# Fitting a minibinder to a helix-hairpin-helix protein

How does a small helical protein grip a surface that mixes greasy side chains, charged groups and glycines? Covering nonpolar atoms pays, but every polar group taken out of water needs a new partner. That is the problem posed by this site on a helix-hairpin-helix DNA-binding motif class 1 domain-containing protein from Chloroflexota.

Target sequence: MKNDGIIKVFQDIADLLELKGENPYKIRAYHNVVHAIKHLPVEVEQLVAEDRLKEVPGVGEAITKKLTELVTTGRLNYYEKLKAEFPEGVTALLDIPGVGPRTAMLLVTGLGIKSIDELETVIVGGKLAGLPHVGDKTAENILHHIKAMRSRQGLVSEWQG

Starting binder, 90 residues: MDPLSELFSALARLRRNYDPERVRRLRRLLEAVKRGASVEEFKRLAEENEPDPQMRQALVELYEQARRNPEFKRELLEMAEFVLRRIEAQ

Predicted structure:
């Protein structure tokens, strides 16, 4: 697994723990790992193979175990169990810059929005009104990020009228 | 299932399958949280208003967490109020 995939998993863990109201120090530990990995000159996979995770700031015994499992198996059981505690679609919406864990939860449970495509449709139709902390500028930024993500992935809408 | 997820999944089901009595019962519990009812009073209200034992336990756990953590309480109330108001407007 490449560093970007590891970052996604650990960022999602931090966000989901925030929704649970977990200990802020525990949440910060995951944020610190994400920050450290973003600045690594090499893949975490290489550090695991060379038994060098201890060189990464903020990576203790618990995080080493999680990183090793994720890299060697492609899955992290802790993350899969944590993710399963939340409604389908929450972690997909967290991919969008500007969509935090509370907003993702409200989109799914309050508005029935489970995908990035559904969210784009709702924003374009002006139906995001009333969501806490999501004003017109925030909605515009979210829409911009959705479109940027699609351009980067080479995805093109083939809708014909 | 996490107690927060259990509550909000139930609210999502009520949004899809409106039940005005169930909505009123959940509204009563939400108002008890807002007024700062004791844990003992909240447990009694949950027994009177929530027939599902698993949901009762989830609600009590959420309230206990809310009493220990004012920021969690504020966020819980804001989220629940948003979804419940949309259900009530049907």
């Amino acid at each position: 697994m490449k560093n970007d995939g590891i970052i996604k998993v650990f960022q999602d863990i931090a966000d989901l723990l925030e929704l649970k109201g977990e200990n802020p120090y525990k949440i910060r530990a995951y944020h610190n790992v994400v920050h450290a990995i973003k600045h690594l000159p090499v893949e975490v996979e290489q550090l695991v193979a060379e038994d060098r995770l201890k060189e990464v700031p903020g990576v203790g015994e618990a995080i080493t175990k999680k990183l090793t499992e994720l890299v060697t198996t492609g899955r992290l059981n802790y993350y899969e169990k944590l993710k399963a505690e939340f409604p389908e679609g929450v972690t997909a919406l967290l991919d969008i810059p500007g969509v935090g864990p509370r907003t993702a939860m409200l989109l799914v449970t309050g508005l029935g929005i489970k995908s990035i495509d559904e969210l784009e449709t709702v924003i374009v139709g002006g139906k995001l009104a009333g969501l806490p902390h999501v004003g017109d500028k925030t909605a515009e930024n979210i829409l911009h990020h959705i479109k940027a993500m699609r351009s980067r992935q080479g995805l093109v809408s083939e809708w014909q009228g | 299932m996490d107690p927060l997820s259990e509550l909000f999944s139930a609210l999502a089901r009520l949004r899809r399958n409106y039940d005005p009595e169930r909505v009123r019962r959940l509204r009563r519990l939400l108002e008890a949280v807002k007024r700062g009812a004791s844990v003992e009073e909240f447990k009694r209200l949950a027994e009177e208003n929530e027939p599902d034992p698993q949901m009762r336990q989830a609600l009590v756990e959420l309230y206990e967490q809310a009493r220990r953590n004012p920021e969690f309480k504020r966020e819980l109330l804001e989220m629940a109020e948003f979804v419940l108001r949309r259900i009530e407007a049907q």

All structures and outcomes here come from computed models of the interface, not from measurements. Each design is made from the best one so far, called the parent, and compared with it. Mutations are always in the binder.

## Val83 to Ser

Our calculations indicate that Val83 to Ser strongly disfavors complex formation. In the parent, this helix 5 valine rests against target Gly110; with serine, the binder cannot be placed reliably. Glycine lets a neighbor approach closely, and a small polar serine probably covers it poorly.

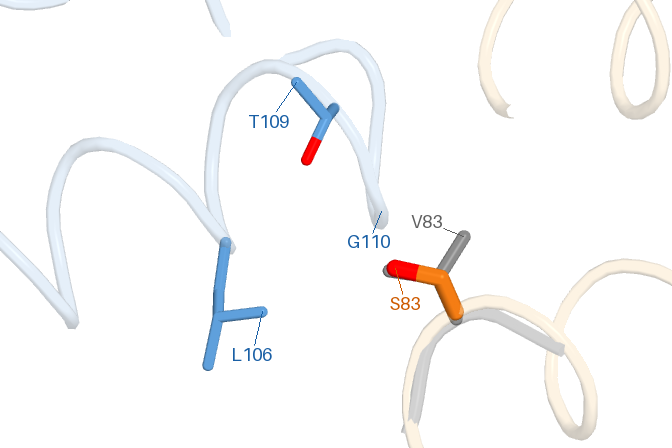
Val83 to Ser overlaid on the parent's pose, with the old side chain gray, the new one orange, and target Leu106, Thr109 and Gly110 blue. These views use one predicted model apiece and draw its polar contacts as dashes; a bond that most other predictions lack is treated as absent in the text.

## Phe8 to Trp

The Phe8 to Trp mutation is predicted to compromise affinity severely. Phe8, on helix 1, lies against target Thr109. The variant has no dependable binding arrangement, perhaps because the larger indole ring does not fit.

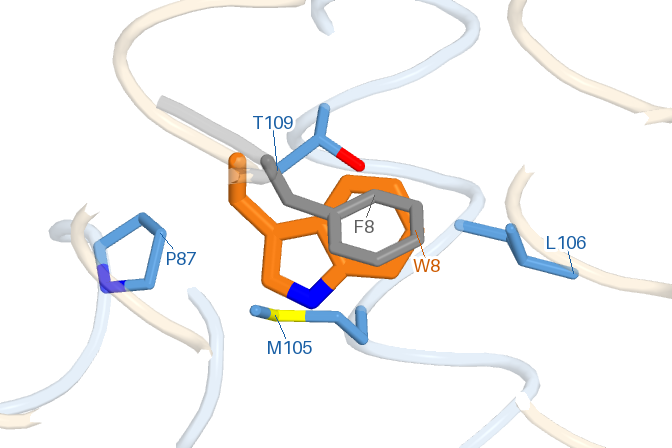
Phe8 to Trp overlaid on the parent's pose, near target Met105 and Thr109.

## Gln65 to Asn

The binder bearing Gln65 to Asn is predicted to stick worse than the parent. Gln65, on helix 4, hydrogen-bonds to the backbone of target Lys20, and the mutation leaves the binder's placement uncertain. Asparagine keeps the amide but, being one methylene shorter, may not reach.

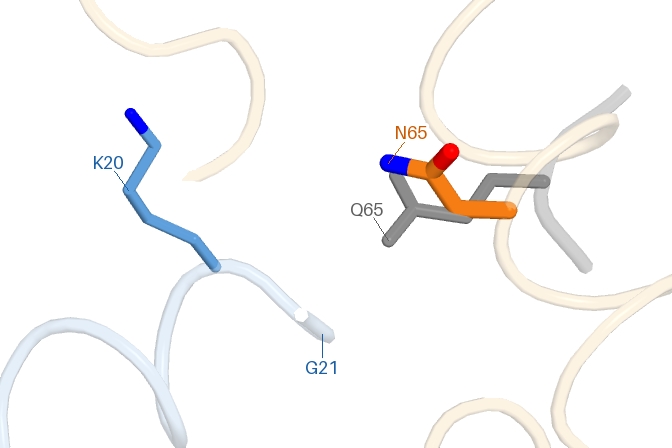
Gln65 to Asn beside target Lys20 and Gly21.

## Glu78 to Asp and Phe82 to Ala

Judged against the parent, the modelled hold with Glu78 to Asp and Phe82 to Ala is far looser. On helix 5, Glu78 touches target Pro132 and hydrogen-bonds to target His133, while Phe82 covers target Leu106, Leu111, Gly130, Leu131 and Pro132. Shortening both leaves no convincing complex, and their effects cannot be separated.

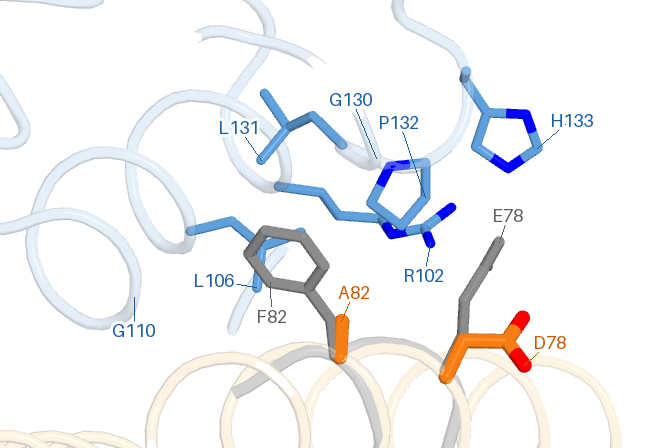
Glu78 to Asp and Phe82 to Ala overlaid on the parent's pose, near target Leu106, Pro132 and His133.

## Asp2 to Ser and Phe82 to Trp

One would expect the variant with Asp2 to Ser and Phe82 to Trp to bind more tightly than the parent. In the binder's opening loop, Ser2 still touches target Glu85 but removes a neighboring negative charge. Trp82 keeps phenylalanine's contacts, adds target Gly110 and hydrogen-bonds to the backbone of target Gly130. Either change could account for the gain, and both carry forward.

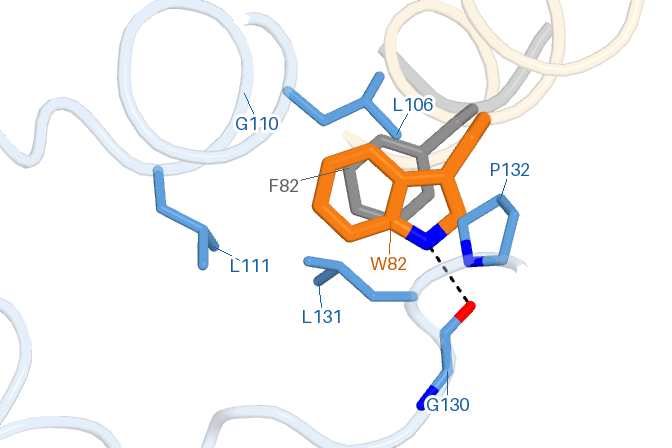
Phe82 to Trp among target Leu106, Gly110, Leu111, Gly130, Leu131 and Pro132.

## Trp82 to Arg

Our calculations indicate that Trp82 to Arg heavily disfavors complex formation. Tryptophan spans the target's leucine-rich patch, whereas arginine yields no trustworthy placement. Arginine can also donate hydrogen bonds, but its charge is probably costly among leucines.

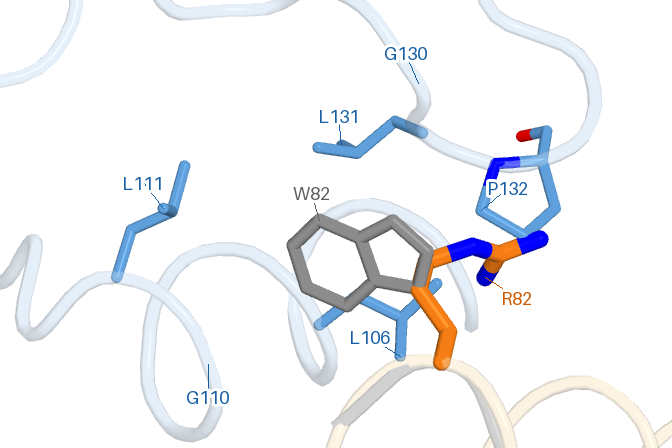
Trp82 to Arg overlaid on the parent's pose, near target Leu106, Leu111 and Leu131.

## Phe8 to Ile and Trp82 to Arg

Together, Phe8 to Ile and Trp82 to Arg sharply compromise predicted affinity. Phe8 in this parent contacts target Met105 and Thr109, and with both rings gone the model finds no clear pose. Arg82 alone causes a large loss, so we learn little about isoleucine.

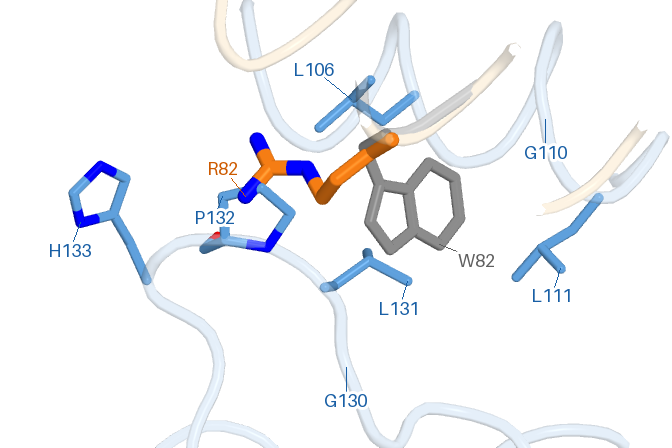
Trp82 to Arg in the double mutant, overlaid on the parent's pose near target Leu106, Gly130 and Pro132.

## Met1 to Gln

The binder bearing Met1 to Gln is predicted to stick about as well as the parent. The terminal methionine leans on target Glu85, which glutamine only grazes. That contact seems to matter little, and Met1 stays.

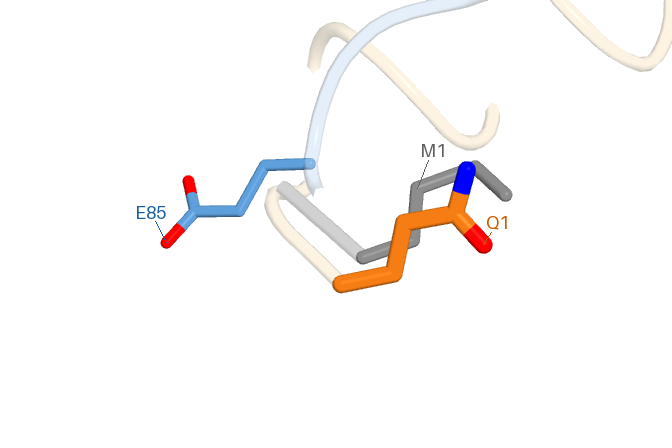
Met1 to Gln beside target Glu85.

## Phe72 to Tyr

Judged against the parent, the Phe72 to Tyr variant's computed hold is firmer. Phe72, on helix 5, touches only target Gly21. Tyrosine packs against target Leu19, Lys20 and Gly21 and hydrogen-bonds to that leucine's backbone. The added hydroxyl plausibly anchors the ring, and Tyr72 carries forward.

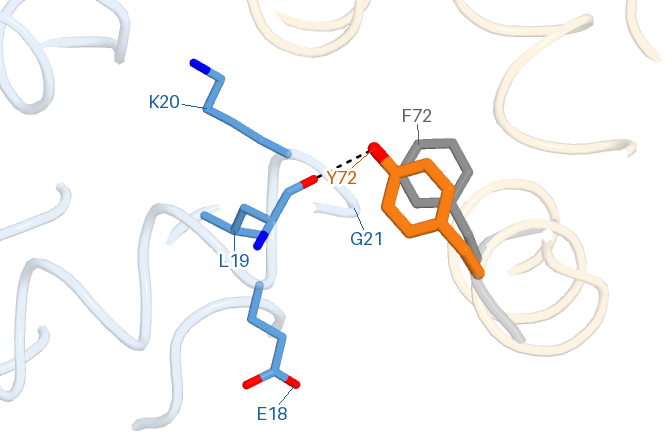
Phe72 to Tyr beside target Leu19, Lys20 and Gly21.

## Phe8 to Leu

One would expect the Phe8 to Leu variant to bind more weakly than the parent. Leucine keeps target Met105 but trades target Thr109 for Pro87. Nearby contacts shift too: binder Leu4 moves from target Leu19 to Phe86, and binder Ser2 leaves target Lys20 and gains a hydrogen bond to target Glu85. The flat ring may seat helix 1 better than a branched chain does.

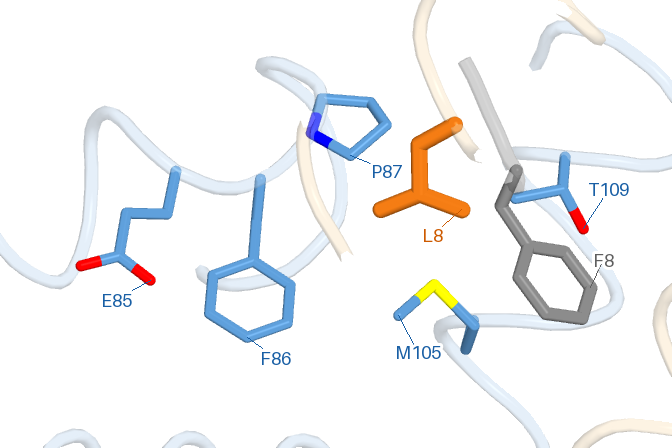
Phe8 to Leu near target Pro87, Met105 and Thr109.

## Phe8 to Ser and Tyr72 to Phe

Our calculations indicate that Phe8 to Ser with Tyr72 to Phe greatly disfavors complex formation. The pair removes the ring on target Met105 and Thr109 and the hydroxyl near target Leu19, leaving no reliable pose. An earlier parent has a defined pose with Phe72, which points to serine as the main problem.

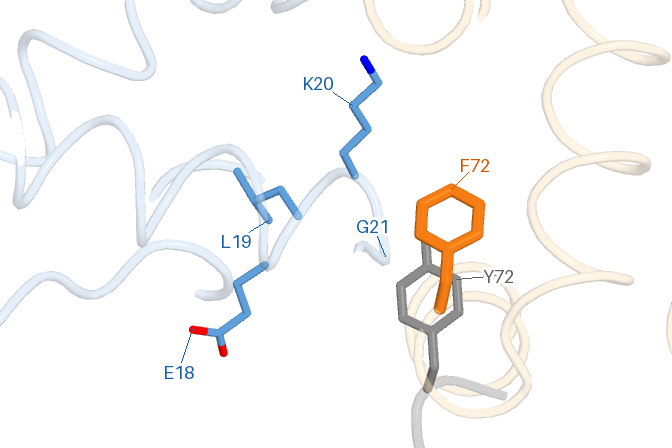
Tyr72 to Phe beside target Leu19, Lys20 and Gly21.

## Trp82 to Ile

The Trp82 to Ile mutation badly compromises predicted affinity. Isoleucine reaches only target Leu106 and Leu131 and loses the bond to target Gly130. Binder Glu75 also loses target Arg102, and binder Glu78 loses target His133. Hydrophobicity alone appears insufficient without a ring's breadth.

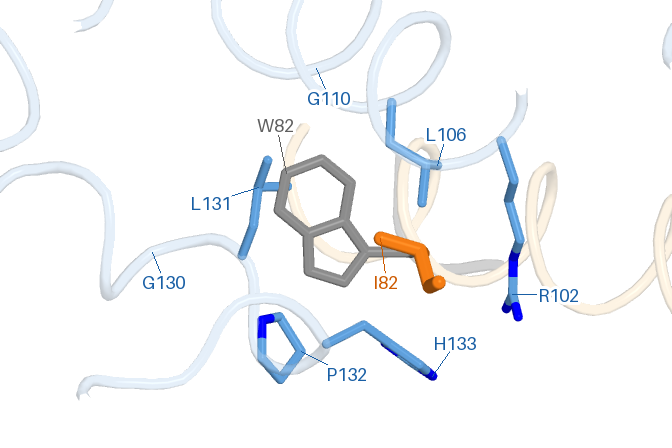
Trp82 to Ile near target Leu106, Gly130 and Leu131.

## Phe8 to Tyr

The binder bearing Phe8 to Tyr is predicted to stick far worse than the parent. The ring still meets target Met105 and Thr109, so its own contacts do not explain the loss. Elsewhere, binder Gln65 loses its bonds to the backbone of target Lys20 and Gly21, and binder Met79 loses target Arg102. Accommodating the hydroxyl may shift the whole binder.

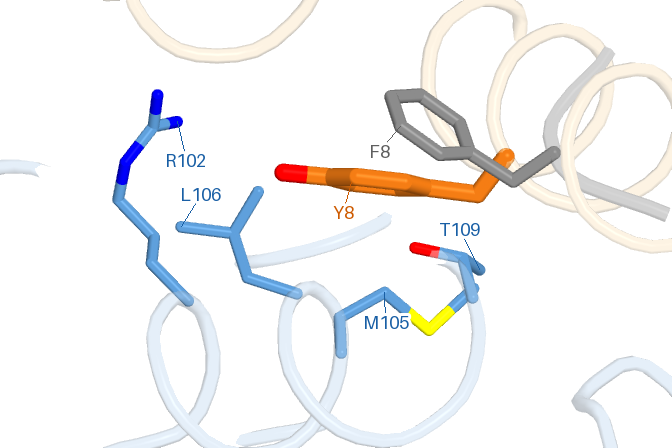
Phe8 to Tyr near target Arg102, Met105 and Thr109.

## Leu4 to Phe

Judged against the parent, the Leu4 to Phe variant's modelled hold is firmer. This helix 1 position keeps target Leu19 and now also reaches target Phe86 and Met105, probably filling nonpolar space that leucine leaves open. Binder Tyr72 gains a bond to the backbone of target Gly21, while binder Met1 eases off target Glu85. Phe4 carries forward.

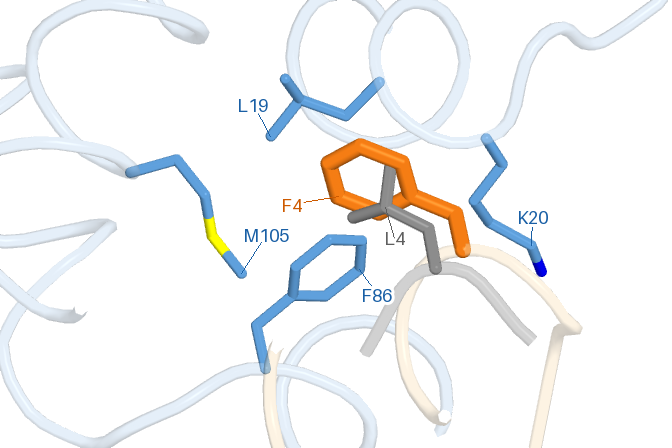
Leu4 to Phe among target Leu19, Phe86 and Met105.

## Trp82 to Glu

One would expect the Trp82 to Glu variant to bind much more weakly than the parent. Glutamate retains only target Leu106, Leu131 and Pro132, and its carboxylate cannot donate the bond to target Gly130. The salt bridge with target Arg102 passes from binder Glu75 to Glu78, and the former sits near the like charge of target Glu18. Charge again seems ill-suited to the leucine patch.

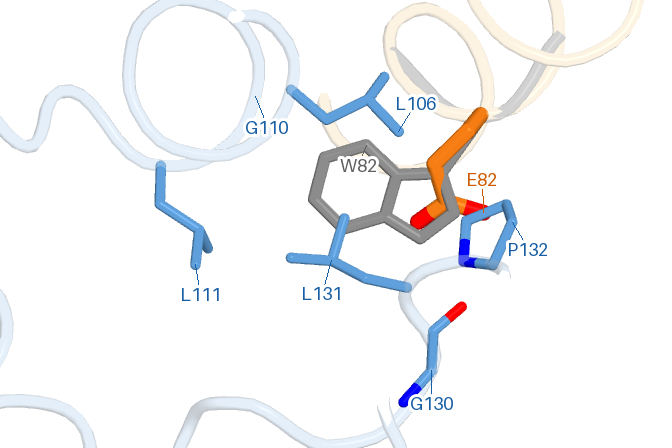
Trp82 to Glu near target Leu106, Leu131 and Pro132.

## Arg86 to Gln

Our calculations indicate that Arg86 to Gln is roughly neutral toward complex formation. On helix 5, both side chains lie against target Leu111, and glutamine adds target Gly110. The positive charge appears dispensable, but without a gain Arg86 stays.

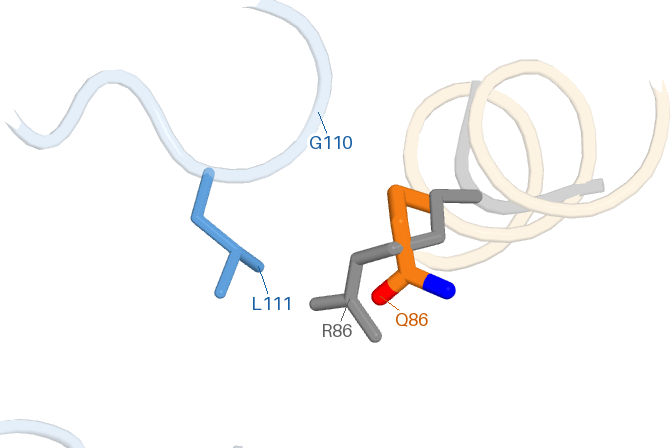
Arg86 to Gln beside target Gly110 and Leu111.

## Met1 to Asn

The Met1 to Asn mutation leaves predicted affinity about the same. Asparagine settles against target Glu85, which methionine only brushes in this parent. Binder Tyr72 loses its bond to target Gly21, and binder Glu75 nears target Glu18. These changes may be minor or may cancel, and the parent stands.

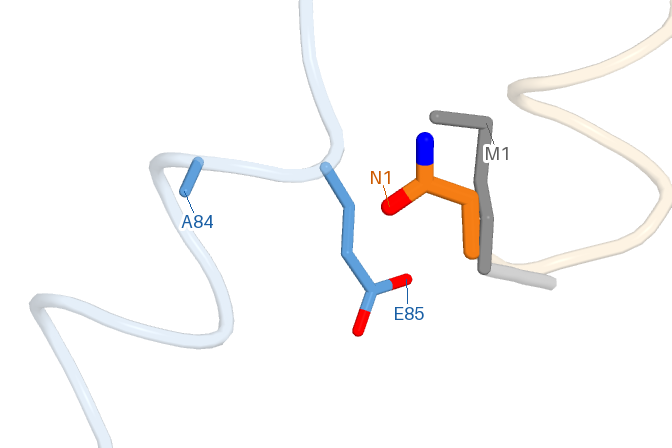
Met1 to Asn beside target Ala84 and Glu85.

## What this target wants from a binder

The best design combines Asp2 to Ser, Leu4 to Phe, Phe72 to Tyr and Phe82 to Trp, and is predicted to bind far better than the starting binder.

Final sequence: MSPFSELFSALARLRRNYDPERVRRLRRLLEAVKRGASVEEFKRLAEENEPDPQMRQALVELYEQARRNPEYKRELLEMAEWVLRRIEAQ

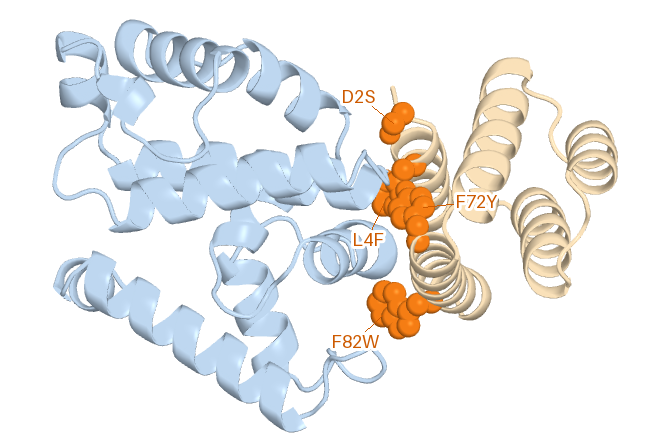
The final complex, with the target pale blue, the binder pale orange and the mutated side chains as orange spheres.

The predictions favor aromatic rings matched to their surroundings. On helix 5, Trp82 covers the target's leucine patch and bonds to the backbone of target Gly130, while Tyr72 bonds to the backbone of target Leu19 through Gly21. On helix 1, Phe4 bridges three nonpolar target side chains, and position 8 prefers phenylalanine to every replacement tried.

Around these rings, the models favor nonpolar valine at binder position 83 and glutamine's reach at 65. An uncharged residue at 2 may help, though it is never tested alone, and positions 1 and 86 tolerate the amides tried. The predictions argue against charged or smaller side chains at 82, serine at 83, a shorter amide at 65, and even an added hydroxyl at 8.